# Designing an antibody Fv against Acinetobacter TrbM

How do you grip a helical surface where exposed aspartates and glutamates sit beside leucines and aromatic rings? On this site of Acinetobacter TrbM, a binder has to cover greasy patches without leaving buried charges unpaired. Nothing here is measured in a lab: structures and outcomes alike are computed.

Target: MNKIFLTCLVVVCSSISNAKVETVKLEDCKDNADLLGYVTSIQGICGLHVDQQSKLMQYINQTNRKCIATYGEKSMANATKMGIFSVKAEMDDVGRNSTCARALQDYSEFFDFKR

Starting Fv: VH: QVQLVQSGAEVKKPGSSVKVSCKASGGSSSKYAVGWVRQAPGQGLEWVGSVLVVVGTTNYARKFQGRVTITADKSSNIAYMELTSLRFEDTAVYYCARQPFFRSYLLRQQSGDDKYVWGQGTTVTVSS VL: QSALTQPPSASGSPGQSVTISCTGTYNDIGRYNYVSWYQQHAGKVPKLMIFEVKLRPSGVPDRFSGSKSGNTASLTVSGLQAEDEADYYCSSNVNGYKKIVFGGGTKLTVL

The predicted pose of the binder on its target:
């Protein structure tokens, strides 16, 4: 188990003396960056707002902080761009209105997207 | 690559409960859900419910609401399905299956072998 | 009672082609492109043959193909072989994978 940082996650840690930092895999970091790119692009393009207190947004943001601390921002840049471009690719395929409607329908329970 | 390994067979009495585990090894879990599918002897496949592993969000088939609880422990990569108030008709093989929940360009490029993975099945027999 | 309708049986002779249909509603089939097909031999775990309507996992021969038109998905098995005798199930992931619907299965017999 990693002993590099003395950190305690409130959700999983019940004792200050038991603070450990879990190492994230680069693969998981790239997947998280992809999700972050998608969500950011949907908010901008569709005029939607994500609830930063939703479980999935909390996971995305916490993981992003760990990934930046471990690998640096530049390691994940291409995955973030792919997430952004996935929205554009969908818009080119089915149009903006359909892209935004699908995001609301398919992902509102996960991201709590709101108009 | 990714493998799902389930807990062993169970024999239960009517009215009791069963909890089946499903451990994932290899690969990323961040964009995947674990679904539970059952198959009674001589019958087809039936969806029970699903969990989004990293945050614990669940969806249950209407037939099982009130009797099923699906959970996930992301630190261990284990998902669980607990079914209560067991009946004879709950006798089945219970499968866990992982599937992507998210449409992104990066995920679309991944192999189907890594996206759509099934466990070996857990036989649950409800008998007096 | 399955959400997706498949014929209960299908048959063909070796070397022929057989197509198995899978029909649902717009919301279960037509709207999304997450139809999968599973092959199940007796006593075995279902094996993924087709995912996302028409894609084959590695190791699945190209004589297995999938398509969708409107609210009907289809699995075609060409060059039929004895080992293709099995039960075949369609499924669809709907509503962002919040729900999975299955067909009732088709028993494929090789004559």
């Amino acid at each position: 188990m990693n002993k590099i940082f003395l950190t305690c996650l409130v959700v999983v840690c019940s004792s200050i003396s038991n603070a450990k930092v879990e190492t994230v895999k680069l693969e998981d970091c790239k997947d998280n960056a992809d999700l972050l790119g998608y969500v950011t692009s949907i908010q901008g393009i569709c005029g939607l707002h994500v609830d930063q207190q939703s479980k999935l947004m909390q996971y995305i943001n916490q993981t992003n902080r760990k990934c930046i601390a471990t690998y640096g921002e530049k390691s994940m840049a291409n995955a973030t761009k792919m997430g952004i471009f996935s929205v554009k690719a969908e818009m080119d395929d089915v149009g903006r209105n359909s892209t935004c409607a699908r995001a609301l329908q398919d992902y509102s329970e996960f991201f709590d997207f709101k108009r | 690559q990714v493998q799902l390994v389930q807990s062993g067979a169970e024999v239960k009495k009517p009215g009791s409960s069963v909890k089946v585990s499903c451990k994932a090894s290899g690969g990323s879990s961040s964009k995947y859900a674990v679904g539970w599918v059952r198959q009674a002897p001589g019958q087809g496949l039936e969806w029970v419910g699903s969990v989004l592993v990293v945050v614990g969000t669940t969806n249950y088939a209407r037939k099982f609401q009130g009797r099923v609880t699906i959970t996930a422990d992301k630190s261990s990569n284990i998902a669980y399905m607990e079914l209560t108030s067991l009946r004879f008709e709950d006798t089945a093989v219970y499968y866990c299956a992982r599937q992507p929940f998210f449409r992104s360009y990066l995920l679309r490029q991944q192999s189907g072998d890594d996206k759509y993975v099934w466990g070996q099945g857990t036989t649950v027999t409800v008998s007096s | 009672q399955s959400a997706l309708t498949q014929p209960p049986s299908a048959s063909g002779s070796p070397g022929q082609s057989v197509t198995i249909s899978c029909t649902g509603t717009y919301n279960d089939i037509g709207r999304y492109n997450y139809v999968s097909w599973y092959q199940q031999h007796a006593g075995k775990v279902p094996k993924l043959m087709i995912f996302e309507v028409k894609l084959r996992p590695s190791g699945v021969p190209d004589r297995f193909s999938g398509s969708k038109s409107g609210n009907t998905a289809s699995l075609t098995v060409s060059g039929l072989q004895a080992e293709d005798e099995a039960d075949y199930y369609c499924s669809s992931n709907v509503n962002g994978y919040k729900k999975i619907v299955f067909g009732g299965g088709t028993k494929l017999t090789v004559l």

Numbering is sequential along each chain, not an antibody scheme. Each variant is built on the running best, initially this Fv.

## CDR-H2 and CDR-H3

With heavy-chain V55Y/T57R, the binder likely ranks below the running best. V55 originally rests against target K55, L56 and Y59, while T57 only grazes target F110. Both replacements are bulkier, so crowding is plausible, but the variant cannot be placed reliably enough to tell.

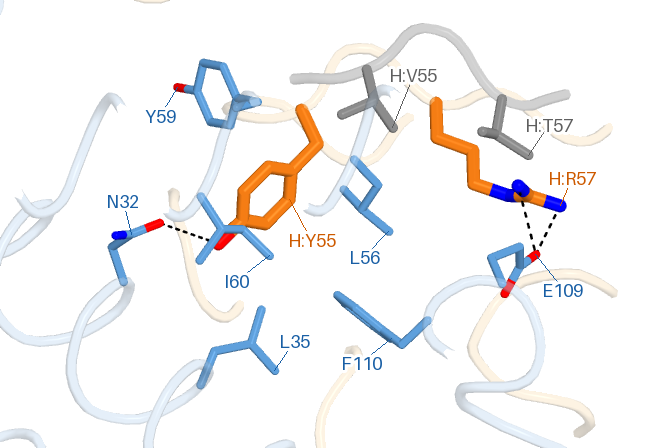
Heavy-chain V55Y/T57R near target L56, Y59 and F110, with old side chains gray, new ones orange and target residues blue. Dashes in these pictures mark polar contacts in a single prediction; only those that persist from model to model count as bonds in the text.

The heavy-chain L52F/S104K variant shows reduced predicted binding. Beforehand, L52 contacts target F110 and S104 hydrogen-bonds to target D34. The new binding geometry is uncertain, and neither mutation can be singled out.

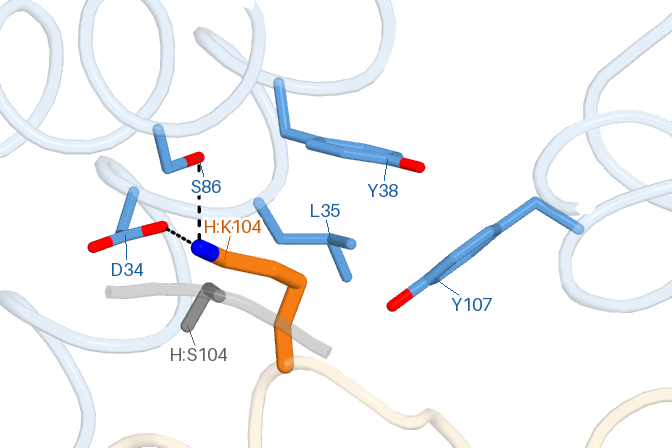
Heavy-chain S104K with target D34, Y38 and S86.

Provided heavy-chain V55I and light-chain Y34D are present, the binder's hold is expected to tighten. Isoleucine keeps the hydrophobic contact with target K55 and L56 but leaves Y59; light-chain position 34 has no consistent contact either way. The binder shifts, bringing heavy-chain Y105 against target A89 and E90, while heavy-chain R103 loses its salt bridge to E90. Credit can't be divided, and both mutations carry forward.

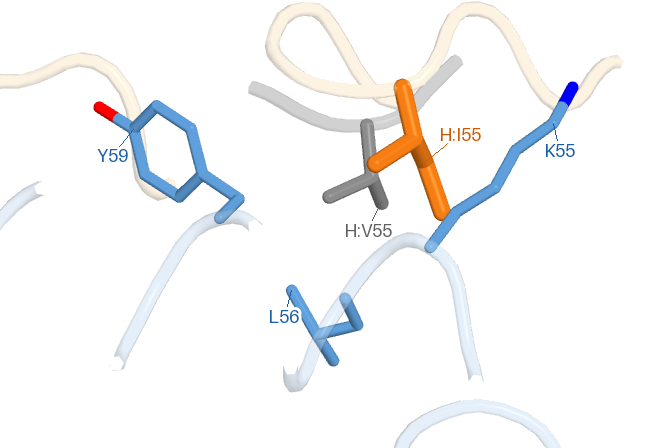
Heavy-chain V55I with target K55, L56 and Y59.

With heavy-chain S104H and light-chain N95G, the binder likely ranks alongside the running best. Histidine trades serine's hydrogen bond to target S86 for one to D34 and leans on M82 and S86. Glycine, like the asparagine, only skims the target. Heavy-chain L106 loses its backbone bond to target S86, so gains and losses may cancel. The pair is not kept.

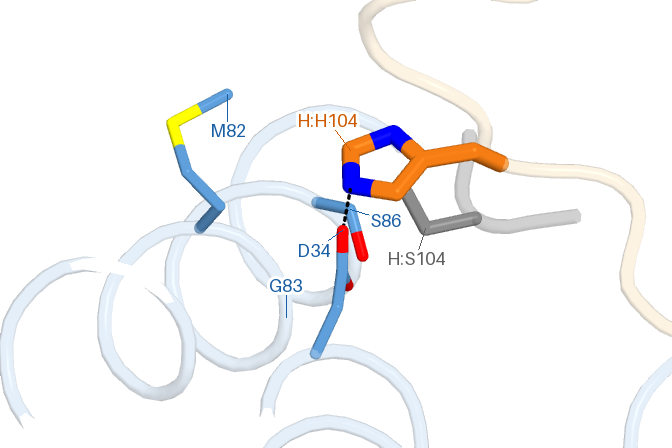
Heavy-chain S104H with target D34, M82 and S86.

## The heavy-chain loops around target L35

The heavy-chain K31L variant shows greatly improved predicted binding. The lysine's salt bridges to target D31 and D34 in the starting design are already absent from the running best, where it merely lies against D31 and L35. Leucine covers the same two residues, probably without the cost of partly burying a charge. Heavy-chain S30 also gains a hydrogen bond to target D28, and heavy-chain F101 reaches target L35. K31L is kept.

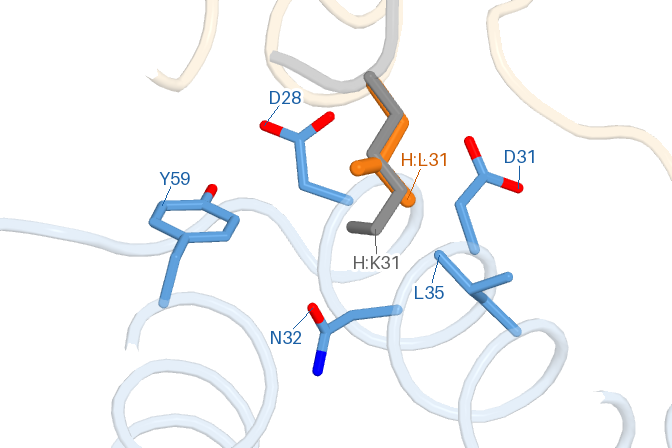
Heavy-chain K31L with target D28, D31 and L35.

Provided heavy-chain L31F/L106V is present, the modelled hold loosens. Phenylalanine reaches further, adding target N32, Y59 and I60. Valine, however, keeps only target S86, giving up leucine's contacts with M82, F85 and A89, and heavy-chain F101 leaves target L35. The lost hydrophobic cover may outweigh the gain, though the two mutations aren't separated.

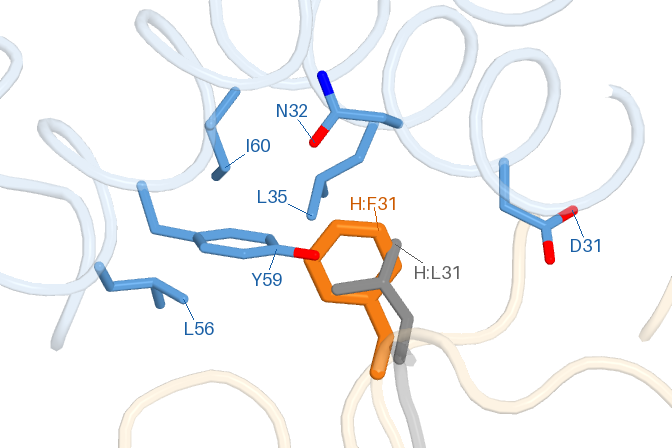
Heavy-chain L31F with target L35, Y59 and I60.

With heavy-chain F101Y and light-chain K98E, the binder likely falls below the running best. F101 sits among target L35, L56, Y107 and F110; tyrosine loses L35 but adds a backbone hydrogen bond to Y107. Glutamate gives up K98's salt bridge to target E109. Either the hydroxyl in a greasy patch or the charge reversal could be responsible.

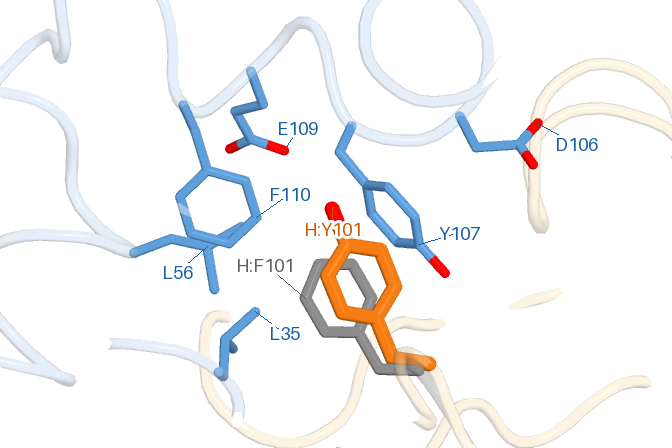
Heavy-chain F101Y with target L35, L56, Y107 and F110.

The variant combining heavy-chain F101D and light-chain N95H shows weaker predicted binding. Aspartate retains none of the ring's contacts and the binder moves, while histidine just brushes target Q105. A short, charged side chain is presumably a poor match for the hydrophobic cluster that F101 fills.

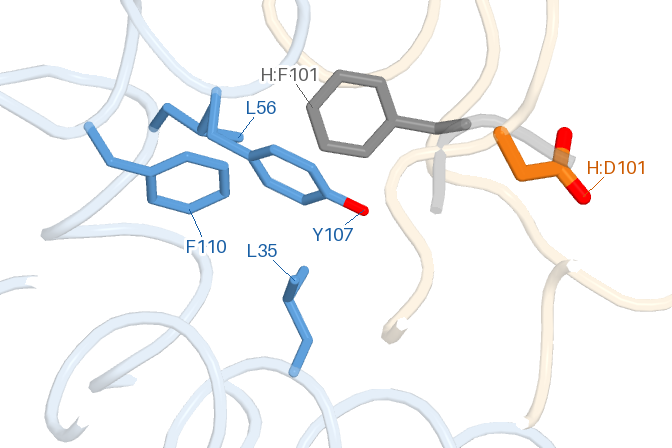
Heavy-chain F101D with target L35, L56, Y107 and F110.

Provided heavy-chain S104R is present, the predicted hold stays about the same. Arginine replaces serine's hydrogen bonds to target D34 and S86 with salt bridges to D31 and D34. But the binder shifts, moving heavy-chain L31 from target D31 and L35 to L56 and Y59. New salt bridges need not be a net gain, and the running best stands.

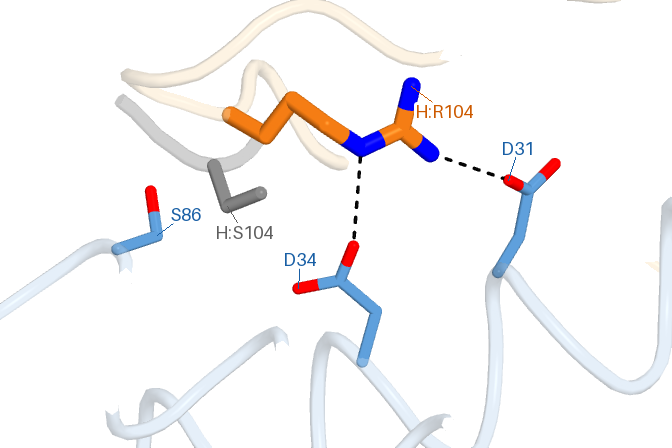
Heavy-chain S104R with target D31, D34 and S86.

## The light-chain edge and the heavy-chain loops

With light-chain N93Y, the binder likely ranks below the running best. Neither side chain consistently touches the target, so the effect is probably indirect. Light-chain R31 loses its packing against target Q105 and ends up near R102, another positive charge.

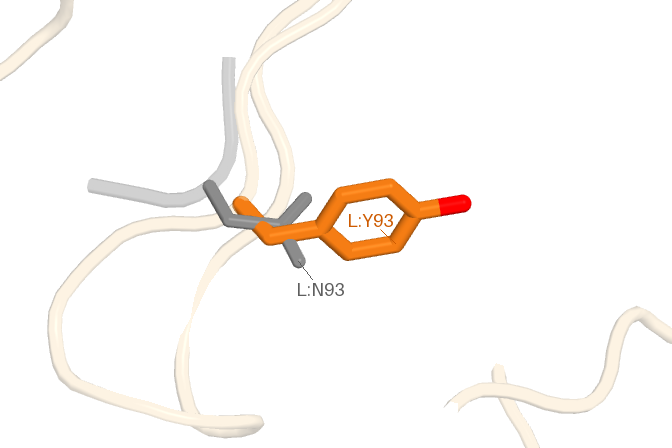
Light-chain N93Y, with the old binder overlaid on the new pose and no target residue close enough to draw.

The heavy-chain L52A/Y105S variant shows reduced binding in the prediction. L52 by now only grazes target L56, but Y105 lies along target S86, A89, E90 and D93, hydrogen-bonding to D93. Alanine loses touch, serine makes only glancing contacts, and the binder shifts. Losing the ring is the likelier cause, although it isn't tested alone.

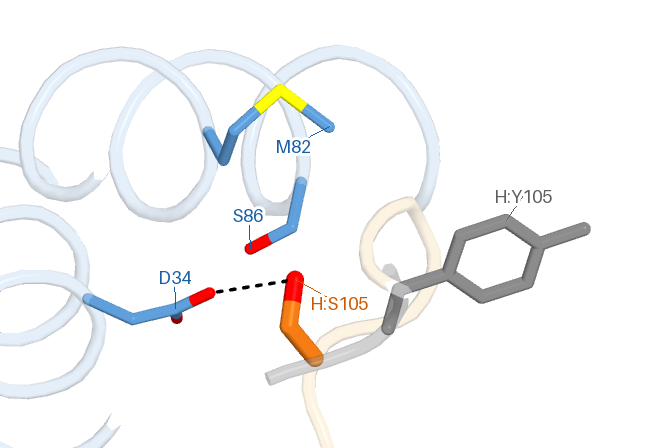
Heavy-chain Y105S with target D34, M82 and S86, the old binder overlaid on the new pose.

Provided heavy-chain G27R and light-chain K98R are present, the hold is expected to loosen sharply. R27 swaps glycine's backbone bond to target K25 for salt bridges to D28 and D31. R98 keeps the bridge to target E109 and bonds to the backbone of Q105 and D106. These attractive contacts don't explain the drop. CDR-H1 may need glycine's flexibility, since heavy-chain S28 and S30 both lose contacts.

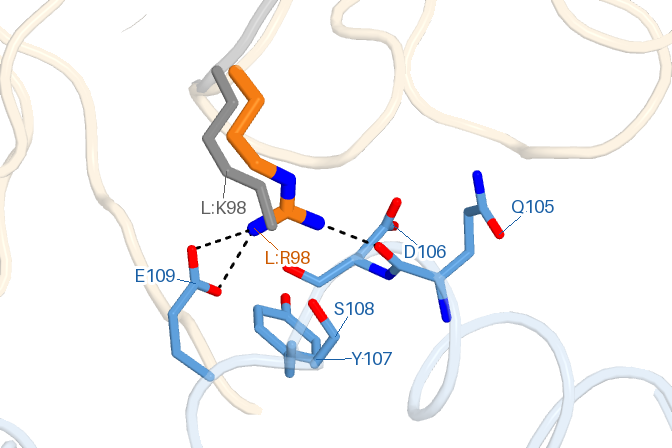
Light-chain K98R with target Q105, D106 and E109.

With light-chain R31S/N95S, the binder likely ranks under the running best. Serine at 31 loses arginine's hydrogen bond and packing with target Q105, probably for lack of reach, while position 95 stays marginal. Heavy-chain Y105 also loses target E90 and D93, so the cost may spread across both chains.

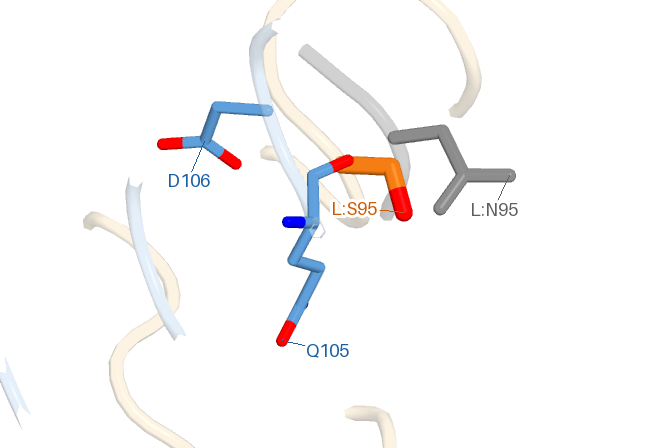
Light-chain N95S with target Q105 and D106.

The variant with heavy-chain L31G and light-chain N33S shows far weaker predicted binding. It removes the leucine covering target D31 and L35 and the asparagine that hydrogen-bonds to target Q105. No dependable placement emerges. The result fits the value of leucine here, but N33S could share the blame.

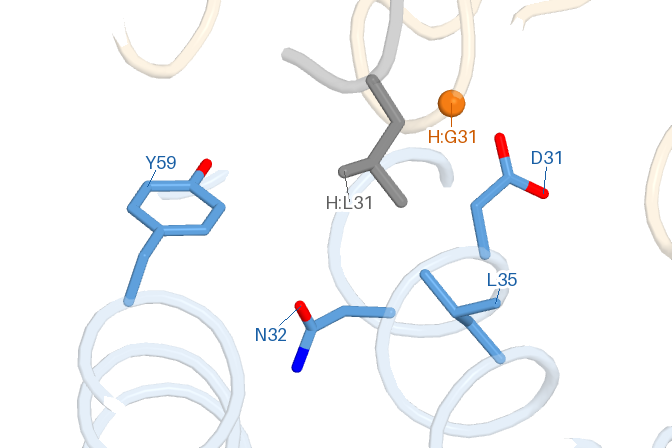
Heavy-chain L31G with target D31, L35 and Y59.

## CDR-H3, CDR-L3 and the target's carboxylates

Provided heavy-chain S104R/Q109N is present, the modelled hold tightens. R104 replaces serine's hydrogen bonds with packing against target D34 and S86 and a salt bridge to D34. Heavy-chain L31 leaves target D31 and gains Y59 and I60, and heavy-chain R108 pairs with target E27. Since S104R alone is neutral on the same background, Q109N makes the difference here. Position 109 has no lasting target contact before or after, so it may act through loop shape. Both mutations carry forward.

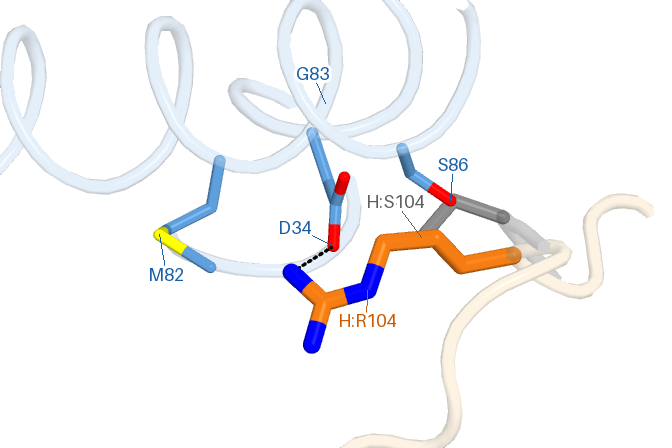
Heavy-chain S104R with target D34, M82 and S86.

With light-chain K98E alone, the binder likely ranks far below the running best. Lysine bonds to target S108 and the Q105 backbone and forms a salt bridge with E109. The variant's pose is unreliable, but glutamate cannot donate those bonds and would presumably repel E109. This suggests K98E also contributes to the loss seen alongside heavy-chain F101Y.

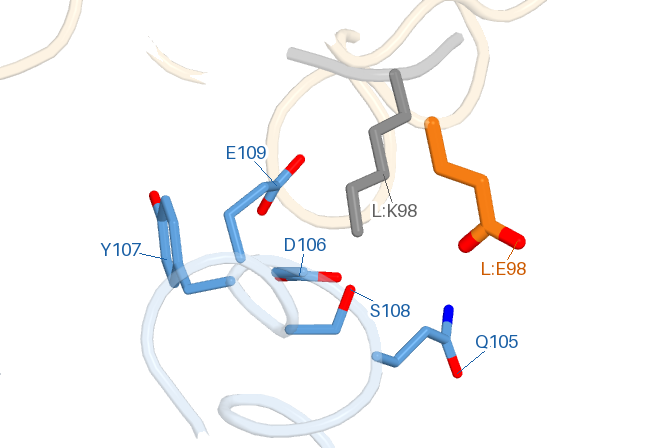
Light-chain K98E with target Q105, S108 and E109, the variant overlaid on the earlier design's pose.

The heavy-chain R104V variant shows greatly reduced predicted binding. Valine loses arginine's contacts with target D34 and S86, the binder shifts, and heavy-chain L31 leaves target Y59 and I60. Serine, histidine and arginine can each bond to D34, whereas valine cannot. Polarity alone may not suffice, given the earlier loss with heavy-chain L52F/S104K.

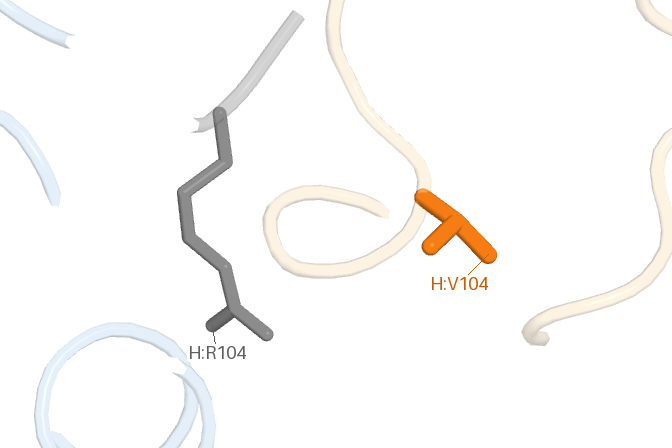
Heavy-chain R104V, with the old binder overlaid on the new pose and no target residue close enough to draw.

## The whole interface

The best design overall carries heavy-chain K31L/V55I/S104R/Q109N and light-chain Y34D. It is predicted to bind far better than the start, with a confidently modelled interface.

Final Fv: VH: QVQLVQSGAEVKKPGSSVKVSCKASGGSSSLYAVGWVRQAPGQGLEWVGSVLVVIGTTNYARKFQGRVTITADKSSNIAYMELTSLRFEDTAVYYCARQPFFRRYLLRNQSGDDKYVWGQGTTVTVSS VL: QSALTQPPSASGSPGQSVTISCTGTYNDIGRYNDVSWYQQHAGKVPKLMIFEVKLRPSGVPDRFSGSKSGNTASLTVSGLQAEDEADYYCSSNVNGYKKIVFGGGTKLTVL

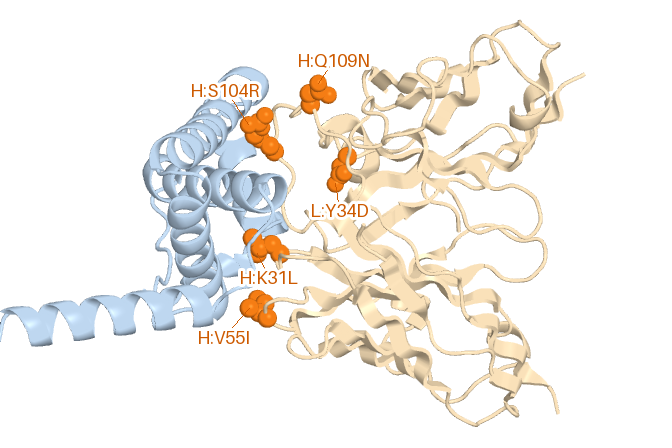
The final complex, with the target pale blue, the binder pale orange and side chains that differ from the start as orange spheres.

The predictions favor hydrophobic side chains over target L35, L56, Y59 and F110: heavy-chain L31, I55 and F101, with F102 reaching target Y38. Along the target helix from F85 to D93, they favor keeping heavy-chain Y105 and L106 large. Of these, only leucine at 31 is supported by a single mutation.

Around that core, they favor well-placed positive charges and hydrogen-bond donors: heavy-chain R104 at target D34, together with heavy-chain N109; light-chain K98 at target E109; and light-chain R31 at target Q105. Heavy-chain R108 adds salt bridges to target E27, D31 and D34, though it is never varied.

The clearest things to avoid are an acid at light-chain 98 and valine at heavy-chain 104. Paired mutations also caution against charge at heavy-chain 101, shrinking the hydrophobic anchors, and adding arginine simply because a carboxylate is nearby.